# A minibinder at the surface of a TOBE domain

Our target was a TOBE domain-containing protein from Sulfuricurvum: MITSARNTLYGTVDSVITGAVNSEVVLSVGTEKIVATLTNESVKHLDITIGSSAYALIKSSSIILAKIKPLRISARNVIKASVTDVVAGAVNSEIKMVIGNTELTAIITNESCEELMIKKDDEVYAIFKASSVIVGML

And here was our starting point, a minibinder of 66 residues: SDLEGYSPEDLADYQESLGVFMEIIRNAYRRQGYSAAELDARKDEFIRAFRAWWNGETDDAPPPIP

Structure prediction before any mutation:
């Protein structure tokens, strides 16, 4: 199975921590870790097991960008990234970046892109919630 | 599917991401022994849940499972 969406990240299941209703699933993607929160039912139905090949689907507009590493926030994914391209559209800009060797795209308003002065070769932090990650098994 | 108010950038991301979401579901159905017809019977339900999430109407991503 091949996934080709902008933010389809390939990795392996590193850990599964089972709670009362939800489980925390951590994927190893290259040198980075992606945290997802799934219902226990989803973990069972997807047969998520440690060491299995998996991928993460992340909505590009759900990614928040910061120029400075944020402190004391509830989002579980805070990953340093290097900007590789900025593609301005009519209203929004696509910010293409890499986290390690893995590509990631964020979509933010043109106003935000200008206000933060995001440009090629900048170092930024990609921020997204564990509940915004869809996990699939290969 | 019809997409209200999406920018061109969001539309492309939505279409590609929906494709991956439906592939995940198709694979989950196959792995559990469900038929393509059983998936087709619920296809619109999955697409509507995905679109609602994409539009911010729900906080959590829809589970891609049977």
């Amino acid at each position: 199975m091949i996934t080709s969406a902008r933010n389809t990240l390939y990795g392996t299941v590193d850990s599964v921590i089972t709670g009362a209703v939800n489980s925390e699933v951590v994927l190893s993607v290259g040198t980075e870790k992606i945290v997802a929160t799934l219902t226990n039912e989803s973990v069972k139905h997807l047969d998520i097991t440690i060491g299995s090949s998996a991928y993460a689907l992340i909505k590009s507009s759900s990614i928040i960008l910061a120029k400075i590493k944020p402190l004391r926030i509830s989002a579980r994914n805070v990953i340093k990234a290097s900007v590789t391209d900025v593609v301005a559209g009519a209203v929004n800009s696509e910010i293409k970046m890499v986290i390690g060797n893995t590509e990631l795209t964020a979509i933010i308003t043109n106003e935000s892109c200008e206000e933060l002065m995001i440009k090629k070769d900048d170092e930024v932090y990609a921020i997204f919630k564990a509940s915004s990650v869809i996990v699939g098994m290969l | 599917s019809d997409l209200e108010g999406y920018s061109p950038e969001d539309l492309a991301d939505y279409q590609e991401s929906l494709g991956v979401f439906m592939e995940i579901i198709r694979n989950a159905y196959r792995r559990q022994g469900y038929s393509a017809a059983e998936l087709d019977a619920r296809k619109d339900e999955f697409i509507r849940a995905f679109r609602a999430w994409w539009n911010g109407e729900t906080d959590d991503a829809p589970p891609p499972i049977p």

Let me describe the site. The target's strands offered a largely nonpolar surface at Tyr55, Leu57, Ile134 and Gly136. Around it lay the target's N-terminal segment with Arg6, its helix from Glu41 to Leu46, and its Lys59 and Ser131. The binder met these with two helices and a C-terminal loop.

All the structures and binding effects were computed and would need experimental confirmation. Each variant carried one substitution and was compared with the best design up to that point, which I'll call the working design.

## Where the helices met the strands

When glutamate 23 to proline was applied in the binder's first helix, binding was predicted to weaken sharply. The glutamate had rested against the target's Met1, whereas the variant could not be placed reliably on the target. Proline lacks the backbone hydrogen that a helix needs, so it probably disturbed the helix itself. Glutamate stayed.

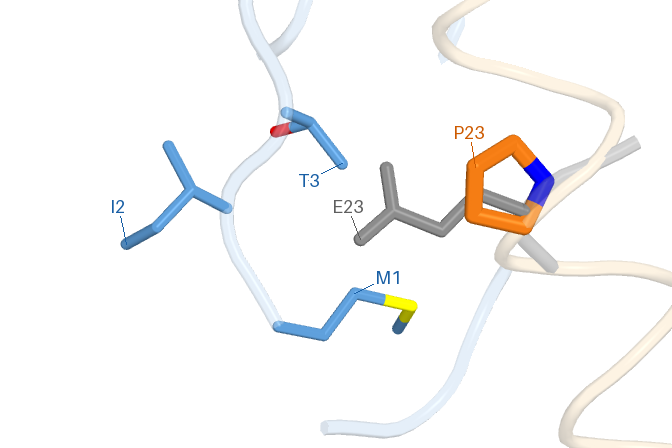
Glutamate 23 to proline, overlaid on the earlier pose, with the old side chain gray, the new one orange, and target Met1, Ile2 and Thr3 blue. Here and below, any dashes link polar atoms that lie close in one sampled model; the text goes by what most predictions agree on, which may be fewer bonds.

The computed outcome of phenylalanine 50 to arginine, in the second helix, was a large loss of binding. The ring had leaned on the target's Ile134, and with arginine no convincing arrangement emerged. A charge presumably suited this nonpolar spot poorly, and the substitution was dropped.

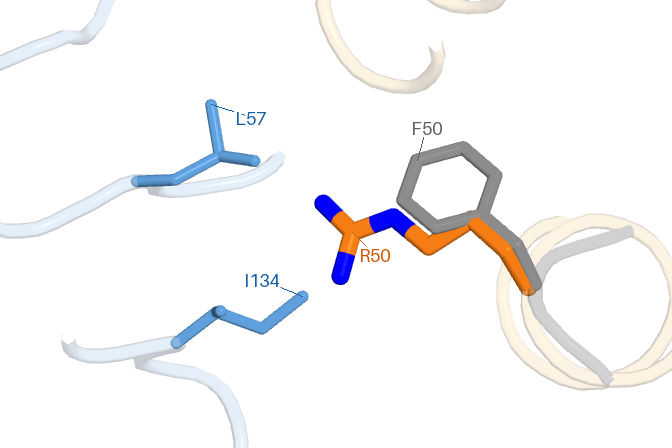
Phenylalanine 50 to arginine, overlaid on the earlier pose beside target Leu57 and Ile134.

It seemed from the prediction that valine 20 to isoleucine, in the first helix, left binding weaker than in the working design. Valine had nestled among the target's Thr3, Ala5 and Leu57. The extra carbon may have been awkward in that arrangement, but the variant's placement was too uncertain to tell. Valine remained.

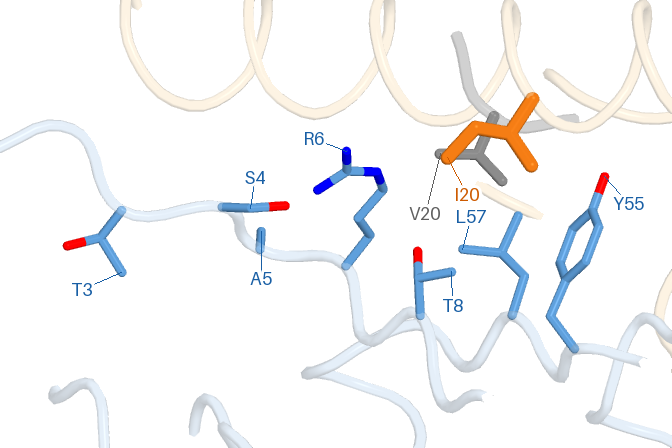
Valine 20 to isoleucine, with target residues including Thr3, Ala5 and Leu57.

## The C-terminal loop and second helix

In the variant taking isoleucine 65 to histidine, predicted recognition of the target was better. This loop residue had lain against the target's Glu41, Ser42, His45 and Leu46. Histidine kept all but Glu41 and added a hydrogen bond to Ser42, so a ring with polar atoms plausibly matched this partly polar helix. Elsewhere, binder Glu23 gained a hydrogen bond to target Tyr55, while binder Ser17 left target Leu57. This became the working design.

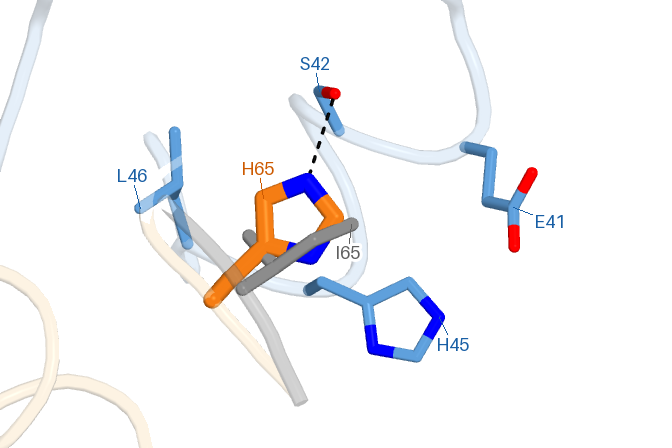
Isoleucine 65 to histidine, beside target Glu41, Ser42, His45 and Leu46.

My reading of the prediction for phenylalanine 50 to lysine was that it greatly weakened binding. By now the ring only grazed the target's Leu57 and Ile134, yet replacing it left no dependable placement. With arginine faring similarly, I suspected that the ring also supported the binder's own fold. Phenylalanine was retained.

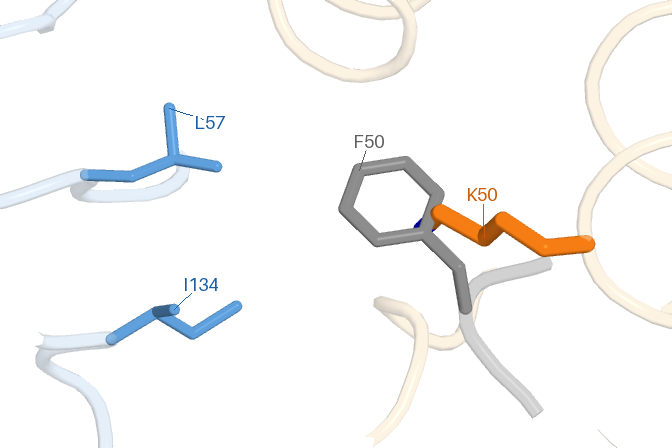
Phenylalanine 50 to lysine, superimposed on the earlier pose near target Leu57 and Ile134.

Binding was modelled for proline 63 to threonine, which made little difference either way. Both residues merely brushed the target's Ser42, as one might expect of a peripheral loop position. Binder Pro62 came to touch target Ile134 without evident benefit, and the working design stood.

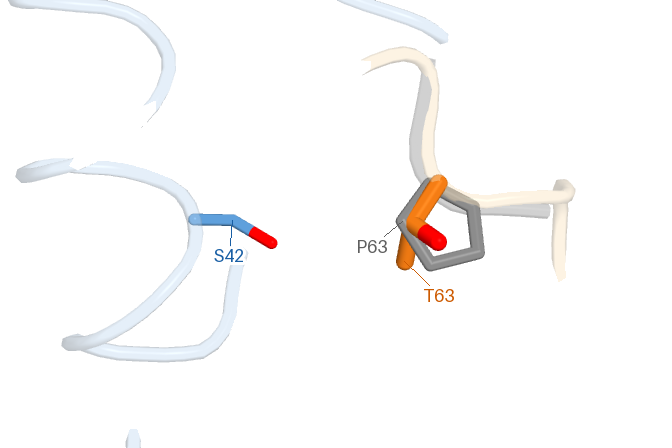
Proline 63 to threonine, near target Ser42.

## Along the first helix

When valine 20 to glutamate was applied, predicted binding fell steeply. Valine had been sitting against the target's Thr8 and Leu57, and the variant had no well-defined position on the target. The likely cost was drawing a carboxylate out of water onto a mostly nonpolar patch. Valine stayed.

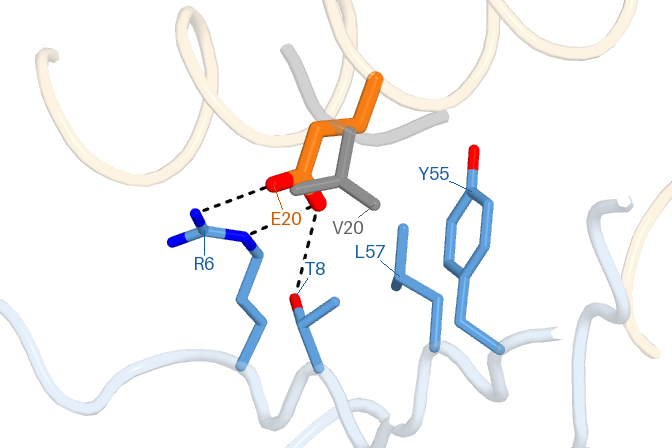
Valine 20 to glutamate, with target Arg6, Thr8, Tyr55 and Leu57.

The computed outcome of valine 20 to isoleucine, this time with His65 in the binder, was essentially no change. Isoleucine kept the target's Thr8 and exchanged its Leu57 for Tyr55. It was not carried forward, but notice that the same substitution had hurt earlier. Tolerance for a larger side chain apparently depended on how the rest of the binder sat.

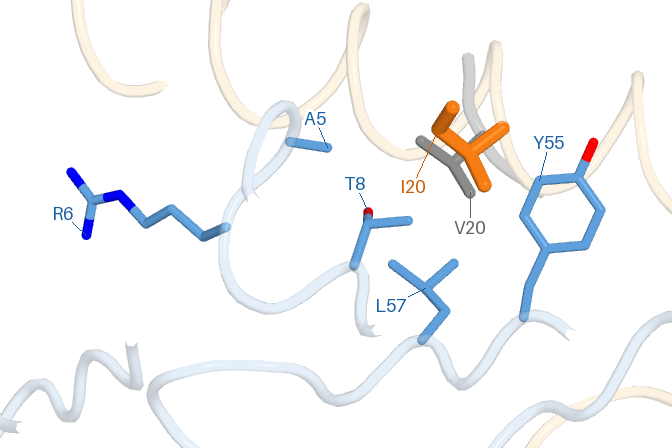
Valine 20 to isoleucine, among target Ala5, Arg6, Thr8, Tyr55 and Leu57.

It seemed that the proline 8 to valine variant, as modelled, bound less strongly than the working design. Neither residue made lasting contact with the target, and scattered shifts elsewhere gave no clear explanation. Proline often suits the beginning of a helix, which may have mattered here. It was kept.

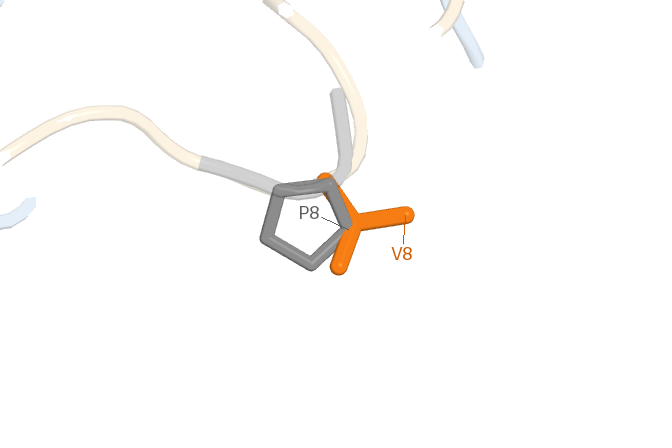
Proline 8 to valine, with no target residue near enough to draw.

In the glutamate 16 to asparagine variant, predicted recognition improved. Glutamate had only skimmed the target's Thr3 and Arg6, while asparagine settled against Ser4 and Ala5 and hydrogen-bonded to Ser4. Binder Asp10 and Asp13 also gained salt bridges to target Arg6, with Asp13 bonding to its backbone too. Perhaps the shorter, neutral amide let this stretch of helix seat more closely. Asn16 joined His65 in the working design.

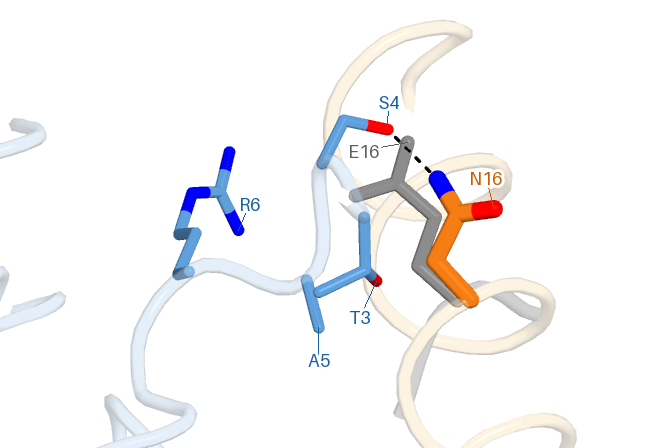
Glutamate 16 to asparagine, beside target Thr3, Ser4, Ala5 and Arg6.

## The loop against the target's helix

I read the prediction for histidine 65 to isoleucine, a return to the starting residue, as weaker binding. Isoleucine touched the target's Glu41, Ser42 and His45, but gave up Leu46 and the hydrogen bond to Ser42. Binder Pro64 also lost target Ile134. Histidine had now been preferred in both directions, and it stayed.

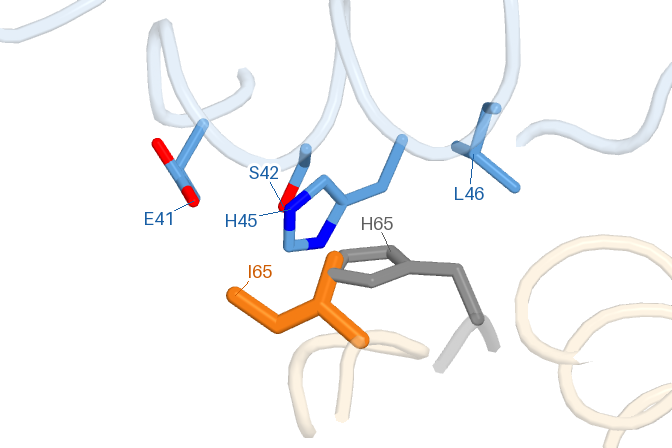
Histidine 65 to isoleucine, with target Glu41, Ser42, His45 and Leu46.

## The center of the interface

Binding was computed for isoleucine 24 to threonine, in the first helix, which hurt it severely. Isoleucine had covered the target's Tyr55 and Gly136. Threonine still touched Tyr55 and even hydrogen-bonded to it, but no longer reached Gly136, and the salt bridge from binder Arg31 to target Asp47 disappeared. The new bond apparently could not replace the nonpolar fit, and isoleucine remained.

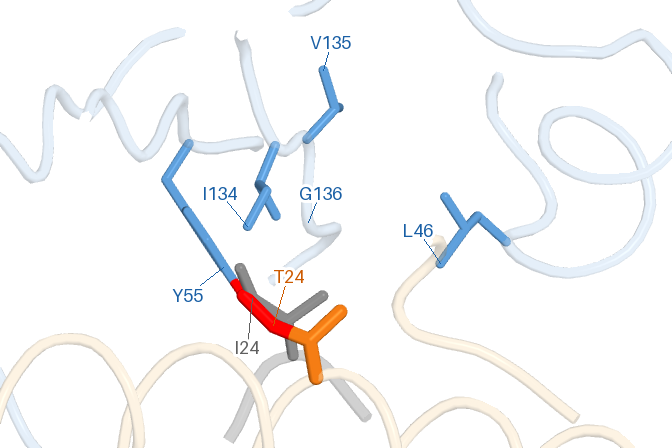
Isoleucine 24 to threonine, with target residues including Tyr55, Ile134 and Gly136.

When isoleucine 24 to histidine was applied, the hold on the target was predicted to become much weaker. In place of isoleucine's fit over the target's Tyr55 and Gly136, there was no trustworthy complex to inspect. Together with threonine, this suggested a need for aliphatic bulk that neither a smaller nor a larger polar residue supplied. The working design was unchanged.

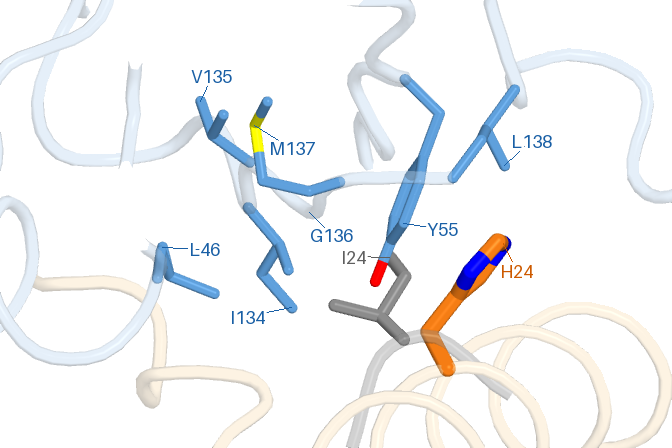
Isoleucine 24 to histidine, with target residues including Leu46, Tyr55 and Gly136.

## The polar rim

The predicted outcome of aspartate 13 to tyrosine, in the first helix, was a large loss of engagement. Aspartate had held the target's Arg6 through a salt bridge and a hydrogen bond to its backbone. Tyrosine lay against the target's Ser4 and Arg6 but made neither bond, and binder Glu9 came close to the like charge of target Glu94. Charge pairing seemed to matter more here than added surface, and aspartate was retained.

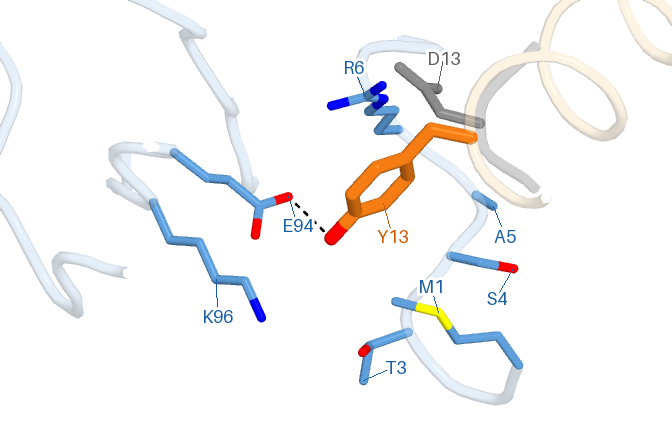
Aspartate 13 to tyrosine, with target residues including Ser4, Arg6 and Glu94.

It seemed from the modelling that the glutamine 32 to asparagine variant bound more strongly than the working design. At this far end of the first helix, both amides touched the target's His45 and hydrogen-bonded to its backbone, so the local contacts did not explain the gain. The shorter side chain may have shifted the helix, since binder Ser17, Val20 and Glu23 picked up target Leu57, Tyr55 and Met1, respectively, though other contacts were lost. Asn32 was carried forward.

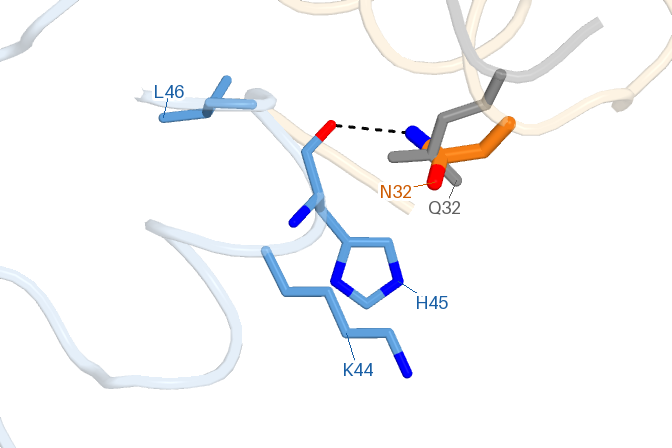
Glutamine 32 to asparagine, beside target Lys44, His45 and Leu46.

In the variant taking tryptophan 54 to lysine, in the second helix, predicted recognition was far poorer. Tryptophan had rested on the target's Lys59 and hydrogen-bonded to it through the binder's backbone. The variant gave no reliable bound structure, plausibly because a broad ring had been traded for a positive charge beside another. Tryptophan stayed.

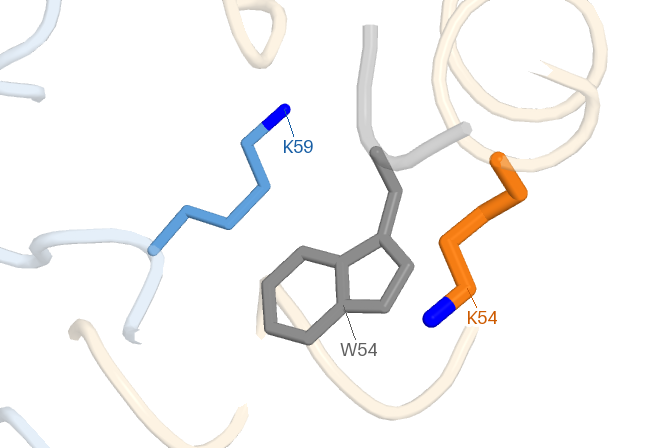
Tryptophan 54 to lysine, overlaid on the earlier pose beside target Lys59.

## The interface as a whole

The best design overall was this one: SDLEGYSPEDLADYQNSLGVFMEIIRNAYRRNGYSAAELDARKDEFIRAFRAWWNGETDDAPPPHP

It combined isoleucine 65 to histidine, glutamate 16 to asparagine and glutamine 32 to asparagine. It was predicted to bind far better than the start, with a confidently modelled interface.

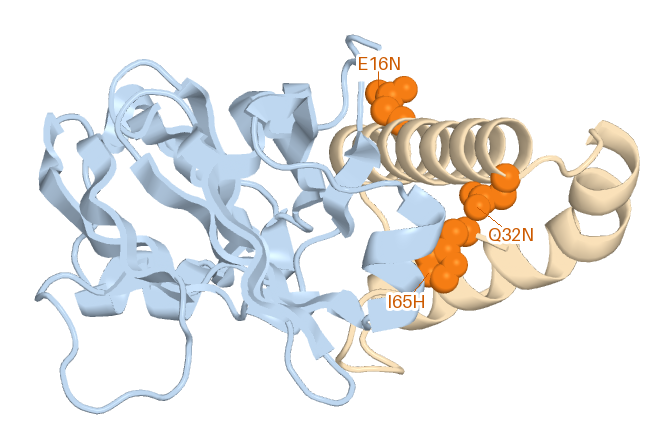
The whole final complex, with the target pale blue, the binder pale orange, and side chains differing from the start as orange spheres.

So what did this target want? At the center, the predictions favored aliphatic side chains: binder Val20 against target Tyr55 and Leu57, and binder Ile24 over target Tyr55 and Gly136. They also favored keeping the binder's aromatic Phe50, and its Trp54 against target Lys59. Binder Phe21 and Trp53 covered target Ile134, although neither was varied.

Around the rim, the predictions favored well-matched polar groups. These were an acid at binder position 13 for target Arg6, short neutral amides at 16 and 32 for target Ser4 and His45, and a histidine at 65 that could both pack and hydrogen-bond to target Ser42.

What they argued against was glutamate at binder position 20, a positive charge at 50 or 54, a polar residue at 24, and tyrosine in place of the acid at 13. They also disfavored putting proline inside the first helix at 23, or exchanging the one at its start for valine.